Interface mutations in a nanobody designed against a DUF4180 domain-containing protein

A site made of a β-strand edge and neighbouring helices poses a mixed chemical problem. The strand's backbone groups need well-aligned hydrogen-bond partners, while nonpolar side chains lie among charged and polar ones that are costly to remove from water. The target here, a DUF4180 domain-containing protein from the Bacteroidota/Chlorobiota group, presents such a site to a ranked series of nanobody (VHH) variants. All structures and binding effects are computed by a model, not measured.

Target sequence: MKIILIIGMNTHTIDYTNPELPKGITAEMIEQGTKATVNKLSSIGFQAELFLIDAGTVAPGNLEQLVRRVNYDGIVVGNGIRGVASNFILFEQIINIIHENAPKSKIIFNTLPNNTDEAVKRWL

Starting nanobody: EVQLVESGGGVVQPGGSLRLSCAASGFTFSKEYMYWYRQAAGIERELIASIYSSGSTDYVDSVKGRFTISRDNSENTMYLQMNSLRAEDTGLYYCAALVATPESPYLIRFKGYWGQGTLVTVSS

In silico complex, binder last:
């Protein structure tokens, strides 16, 4: 069984007045989208875990400890990190944590909110 | 622990109707997303309908307008009403659940559970 880590923002800590976010986005929409993604991955034989980063995190040391301990086949970095300008330094930190501590894991980006399963299949 | 038991399958003529049921136990039914899959001989399982904890639904194009997924949270039961059945609807129909388990404040594990399936045969 292949295992996927999905890295996203903790929806309870997001400032939804931030103009960098998609207009009208809510915590519920993000959570429903994540569950739909995990369901699609499960349907094609992948197990998933969701790693949540609180807004304002300077360095995600708990992510480093996790990826040293668990051998994920793929790591998906959510658009709430890579596509939000105020999170760009956090995104850089995440990429380097993965590069240094989980070099055998495929780093995976979905191109649409609903195509993470296709993105995973490109690599795994 | 987690159990999903499908029922209601059978033999029906084209244009006929069947209602499938899925009895669920071992998790908090009302909080989890529930799914119907089908598998025709020699092909992989296909997601055909989803019902979310909010009650919202989603369908693949081939069943839209003919199949209706529903849930009764007081009975821990999901249903699939299948109308206007066609020969290509023949297959083994599976109930599925995606159950979220928090491992820590920052890590959520998801696990998919499946029933054994109920057979639907559409033939003249």
């Amino acid at each position: 069984m292949k295992i996927i880590l999905i890295i996203g923002m903790n929806t309870h800590t997001i400032d939804y007045t931030n103009p960098e976010l998609p207009k009208g986005i809510t915590a519920e929409m993000i959570e429903q989208g994540t569950k739909a993604t995990v369901n699609k991955l499960s349907s094609i034989g992948f197990q998933a875990e969701l790693f949540l980063i609180d807004a304002g995190t300077v360095a995600p040391g708990n992510l480093e400890q996790l990826v040293r301990r668990v051998n994920y086949d793929g790591i998906v970095v959510g658009n709430g990190i890579r596509g939000v300008a105020s999170n760009f330094i956090l995104f850089e930190q995440i990429i380097n944590i993965i590069h240094e501590n989980a070099p055998k894991s495929k780093i995976i980006f979905n191109t649409l909110p609903n195509n993470t399963d296709e993105a995973v299949k490109r690599w795994l | 622990e987690v159990q999903l038991v499908e029922s209601g399958g059978g033999v029906v003529q084209p244009g006929g109707s069947l209602r499938l049921s899925c009895a669920a136990s071992g998790f908090t039914f009302s909080k989890e997303y529930m799914y119907w899959y089908r598998q025709a001989a020699g092909i992989e399982r296909e997601l055909i309908a989803s019902i979310y904890s909010s009650g919202s639904t989603d369908y693949v194009d081939s069943v839209k307008g003919r199949f209706t997924i529903s849930r009764d949270n007081s009975e821990n039961t999901m249903y699939l009403q299948m109308n206007s059945l066609r020969a290509e609807d023949t297959g083994l129909y599976y109930c599925a659940a995606l159950v979220a388990t928090p491992e820590s404040p920052y890590l959520i594990r998801f696990k998919g559970y499946w029933g054994q399936g109920t057979l639907v045969t559409v033939s003249s």

Numbering is sequential along each chain and follows no antibody scheme. In the starting complex, the nanobody's CDR3 loop runs along the target strand, where binder Tyr106, Ile108 and Phe110 form main-chain hydrogen bonds with target Leu52, Leu50 and Ala48, respectively. Binder Tyr33, Tyr35, Tyr37 and Leu98 face the target helix that carries Gln32, Lys35, Val38, Asn39 and Ser43. Each step makes one mutation in the parent sequence, meaning the best design up to that point, and is judged against it.

Step 1. The binder receives alanine in place of Phe110, a CDR3 residue whose ring rests on target Val38 and Leu50 while its backbone pairs with Ala48. The variant underperforms the parent sequence by a wide margin in silico and is set aside. The model cannot place it reliably on the target, so no new contacts can be described. Alanine retains the backbone groups, which suggests that the damage comes from losing a ring that bridges nonpolar residues of the helix and the strand.

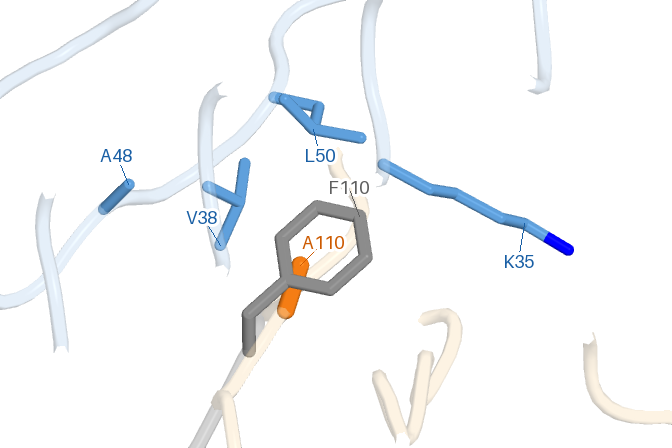
Alanine in place of binder Phe110, with the old side chain gray, the new one orange and target Lys35, Val38, Ala48 and Leu50 blue. Each close-up shows one of several predicted models, with close polar atoms joined by dashes; the discussion ignores those that don't recur across predictions.

Step 2. Phenylalanine is put in place of binder Ile108, which lies against target Leu50 and Leu52 and shares a main-chain hydrogen bond with Leu50. In silico, this mutant falls far below the parent sequence, and isoleucine stays. No dependable binding geometry emerges. Both residues are hydrophobic, so shape is the likelier problem: a large, rigid ring may not fit where the two backbones approach closely.

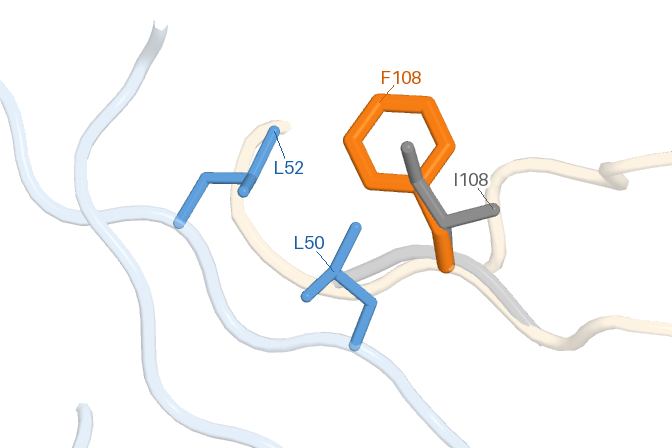
Phenylalanine in place of binder Ile108, beside target Leu50 and Leu52.

Step 3. This variant has asparagine in place of binder Phe110, exchanging the ring that covers target Val38 and Leu50 for a small amide. It underperforms severely in silico and is not kept. Its position on the target is uncertain. Asparagine presumably covers less of the nonpolar patch and brings polar groups that valine and leucine side chains cannot satisfy.

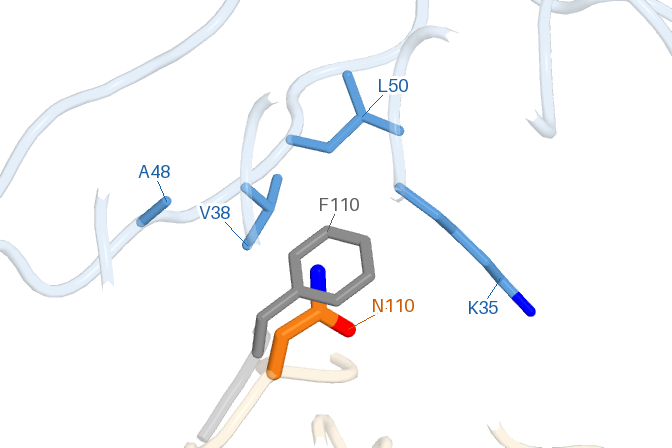
Asparagine in place of binder Phe110, superimposed on the earlier design's pose, with target Lys35, Val38, Ala48 and Leu50.

Step 4. The mutation is leucine in place of binder Arg109, a CDR3 residue that lies along target Glu49 and forms a salt bridge with it. The parent sequence greatly outperforms this variant in silico and is retained. The modelled complex is too uncertain to interpret. Loss of the charge pair is a plausible cause, since leucine offers the carboxylate neither a positive charge nor a side-chain hydrogen bond.

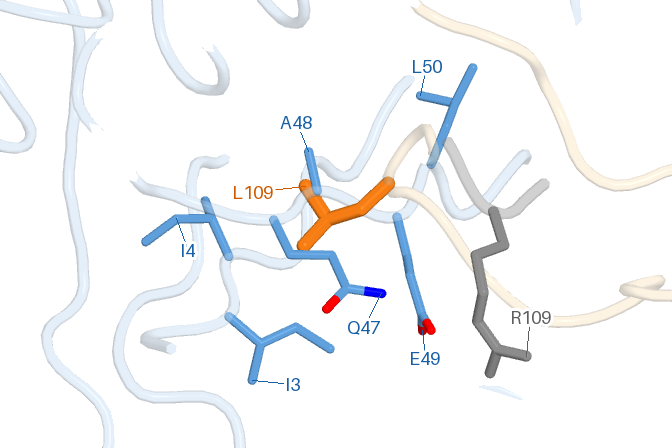
Leucine in place of binder Arg109, overlaid on the earlier design's pose, with target residues including Gln47, Ala48, Glu49 and Leu50.

Step 5. In CDR1, serine stands in place of binder Tyr33, whose ring contacts Gln32 and Lys35 on the target helix. The variant outperforms the parent sequence in silico, and Ser33 is carried forward. Serine only grazes target Lys35, but binder Tyr52 now meets target Gln32, and binder Trp114 meets target Ser43. Removing the bulky ring may let the nanobody settle against the helix in a way that brings these other residues into play.

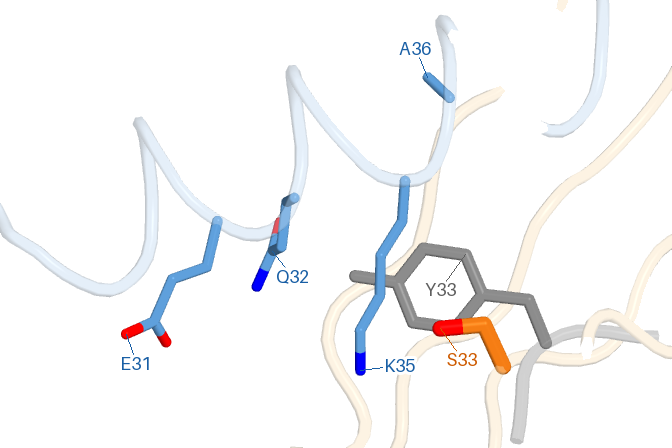
Serine in place of binder Tyr33, near target Glu31, Gln32, Lys35 and Ala36.

Step 6. Asparagine is introduced in place of binder Lys111, a CDR3 residue with no consistent target contact. Predicted binding improves, so Asn111 joins Ser33 in the parent sequence. The new side chain makes only marginal contact with target Gln47, too little to explain the gain. An effect on loop conformation or local charge is possible.

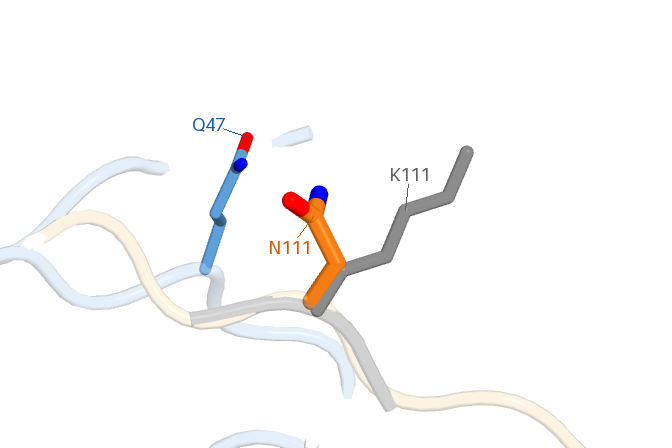
Asparagine in place of binder Lys111, next to target Gln47.

Step 7. The binder takes tyrosine in place of Leu107, which sits in CDR3 against target Phe51 and Leu66. This mutant heavily underperforms in silico and is dropped. Tyrosine still touches target Leu66 and both contacts and hydrogen-bonds to Glu49, but the packing with Phe51 is gone. The added polar interaction apparently does not make up for a poorer fit to the hydrophobic patch.

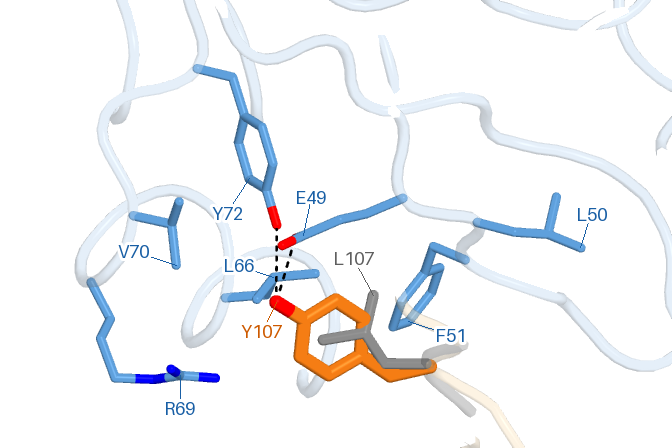
Tyrosine in place of binder Leu107, among target residues including Glu49, Phe51, Leu66 and Tyr72.

Step 8. Near the start of CDR3, tyrosine goes in place of binder Leu98, which in the current parent sequence contacts target Lys35, Val38 and Asn39. The computed result is much worse, and leucine remains. Tyrosine touches the same residues and hydrogen-bonds to the backbone of target Lys35, while binder Asn111 gains a hydrogen bond to target Gln47. These contacts do not explain the decline, although the larger ring may be hard to accommodate against the helix.

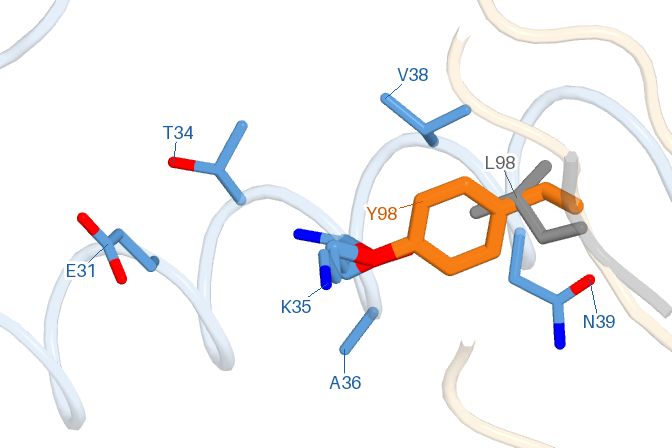
Tyrosine in place of binder Leu98, facing target residues including Lys35, Val38 and Asn39.

Step 9. Methionine is tested in place of binder Leu107, the partner of target Phe51 and Leu66. In silico the variant underperforms by a large margin, leaving the parent sequence unchanged. Methionine keeps those contacts and also reaches target Leu5 and Glu49, so lost contacts are not the explanation. Taken with the tyrosine result, this suggests that the patch prefers compact, branched leucine to longer side chains that extend toward Glu49.

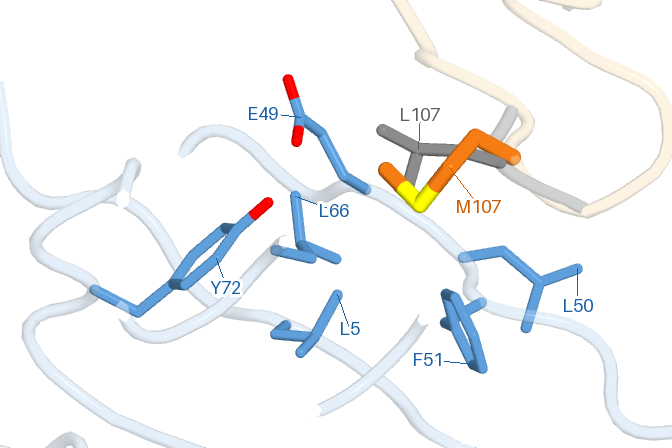
Methionine in place of binder Leu107, with target residues including Leu5, Glu49, Phe51 and Leu66.

Step 10. Asparagine in place of binder Phe110 is now examined alongside Ser33 and Asn111. In this parent sequence, phenylalanine still lies on target Val38 and Leu50 and pairs with the Ala48 backbone. The mutant strongly underperforms in silico and is discarded. As in step 3, the model finds no trustworthy arrangement, which implies that the retained mutations do not relieve the need for the ring.

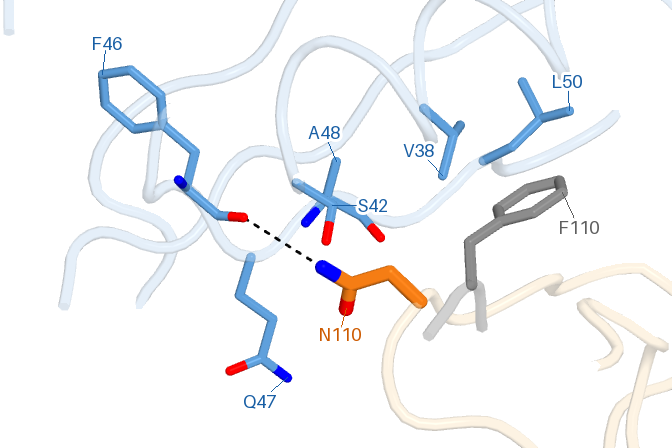
Asparagine in place of binder Phe110, with target residues including Val38, Ser42, Ala48 and Leu50.

Step 11. The variant carries leucine in place of binder Gly112, a CDR3 residue that only brushes target Ser42. It far outperforms the parent sequence in silico, and Leu112 is kept along with Ser33 and Asn111. Leucine lies against target Ser42 and Ser43, and the backbone of binder Phe110 gains a hydrogen bond to target Gln47. The side chain probably fills space that glycine leaves empty, and replacing a flexible residue may also steady the loop.

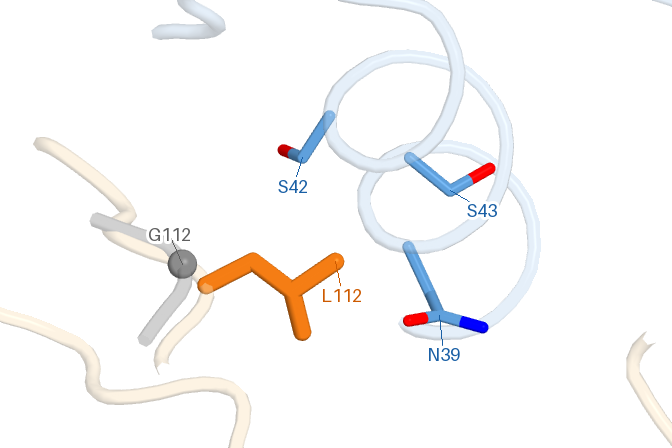
Leucine in place of binder Gly112, beside target Asn39, Ser42 and Ser43.

Step 12. With Leu112 present, alanine is put in place of binder Phe110, which contacts target Val38 and Leu50 through its ring and Gln47 and Ala48 through its backbone. Predicted binding drops sharply, so phenylalanine is retained. Of those interactions, alanine preserves only the main-chain hydrogen bond with Ala48. Backbone pairing at this position therefore seems insufficient without the nonpolar packing.

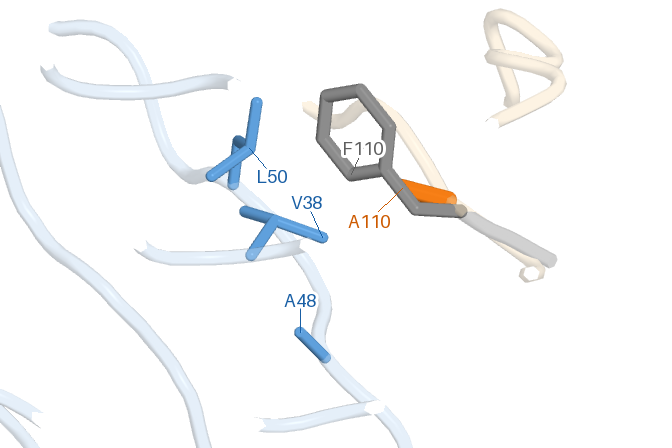
Alanine in place of binder Phe110, near target Val38, Ala48 and Leu50.

Step 13. The mutation is threonine in place of binder Leu98, which rests on target Lys35, Val38 and Asn39. The parent sequence outperforms it by far in silico and stays as it is. Threonine scarcely reaches Val38 and Asn39. Binder Phe110 also loses its hydrogen bond to target Gln47, and binder Leu112 its contact with target Ser43. Since both a smaller and a larger hydroxyl-bearing residue fare poorly, position 98 appears to need a medium-sized nonpolar side chain, which may also support the rest of the loop.

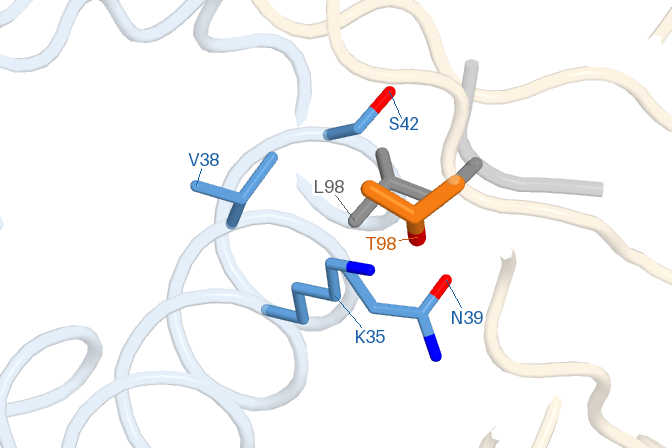
Threonine in place of binder Leu98, facing target Lys35, Val38, Asn39 and Ser42.

Step 14. Valine stands in place of binder Ile108, which at this point engages target Leu50 through both side-chain packing and a main-chain hydrogen bond. The two sequences perform about equally in silico, and the parent keeps isoleucine. Valine holds the hydrogen bond but loses the packing, while binder Tyr52 and Phe110 gain contact with target Lys35. In light of step 2, a modest β-branched residue suited to strand geometry may matter more here than the side-chain contact itself.

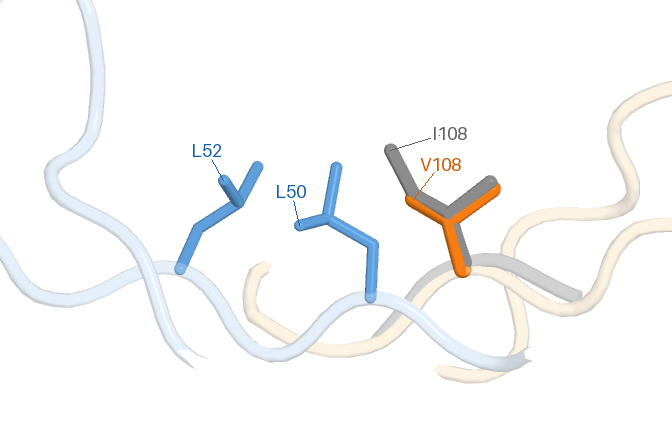
Valine in place of binder Ile108, beside target Leu50 and Leu52.

Step 15. The binder receives serine in place of Tyr35, a CDR1 residue that leans on target Asn39. The computed outcome is essentially unchanged, and the mutation is not adopted. Binder Ser35 and Ser50 now hydrogen-bond to target Asn39, whereas binder Tyr37 no longer does. Binder Leu47 gains contact with target Ser43, binder Tyr52 replaces Leu98 against target Lys35, and binder Ser54 loses its hydrogen bond to target Glu28. These gains and losses probably offset one another.

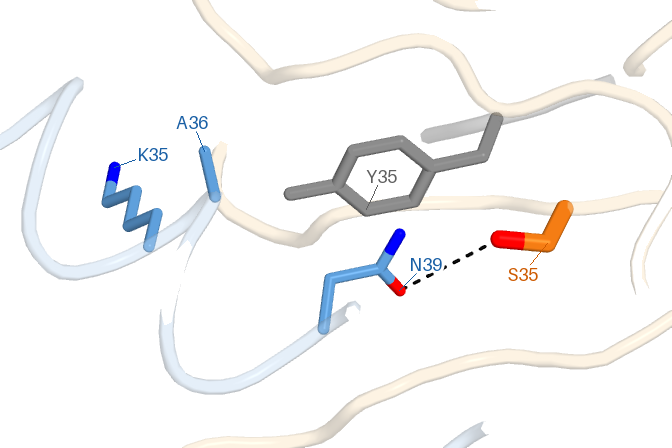
Serine in place of binder Tyr35, near target Lys35, Ala36 and Asn39.

The best design of the series has serine in place of Tyr33, asparagine in place of Lys111 and leucine in place of Gly112. It far outperforms the starting nanobody in silico, and its interface is predicted with confidence.

Final nanobody: EVQLVESGGGVVQPGGSLRLSCAASGFTFSKESMYWYRQAAGIERELIASIYSSGSTDYVDSVKGRFTISRDNSENTMYLQMNSLRAEDTGLYYCAALVATPESPYLIRFNLYWGQGTLVTVSS

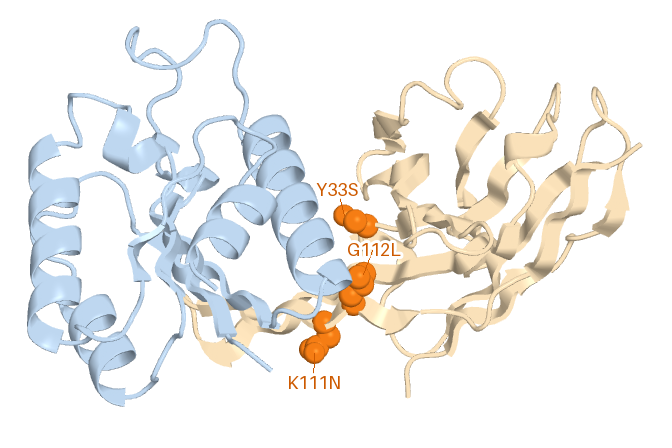
The whole final complex, with the target pale blue, the binder pale orange and the side chains that differ from the start shown as orange spheres.

Along the target strand, the predictions favor a CDR3 that pairs its backbone with target Ala48, Leu50 and Leu52 and presents closely fitted side chains. On the binder, this means leucine at 107 for target Phe51 and Leu66, isoleucine or valine at 108, arginine at 109 opposite target Glu49, and phenylalanine at 110 across target Val38 and Leu50. Asparagine is preferred to lysine at binder position 111, for reasons the contacts leave open.

Along the helix, the predictions favor leucine at binder position 98 against target Lys35, Val38 and Asn39, leucine at 112 against target Ser42 and Ser43, and a small serine at 33. Binder position 35 accepts either tyrosine or serine. In the final model, CDR2 residues Tyr52, Ser54 and Ser56 cover the region of target Glu28 and Gln32, and framework residues Tyr37 and Trp114 cover that of target Asn39 and Ser43, although no mutation tests these binder positions.

The changes to avoid in the binder, according to the predictions, are a small or polar replacement for the ring at 110, an aromatic ring at 108, a nonpolar substitute for the charge at 109, longer side chains at 107, and tyrosine or threonine at 98. Additional contacts alone are a poor guide at this site, where modelled binding appears to depend more on how well each side chain's size and shape fit its place.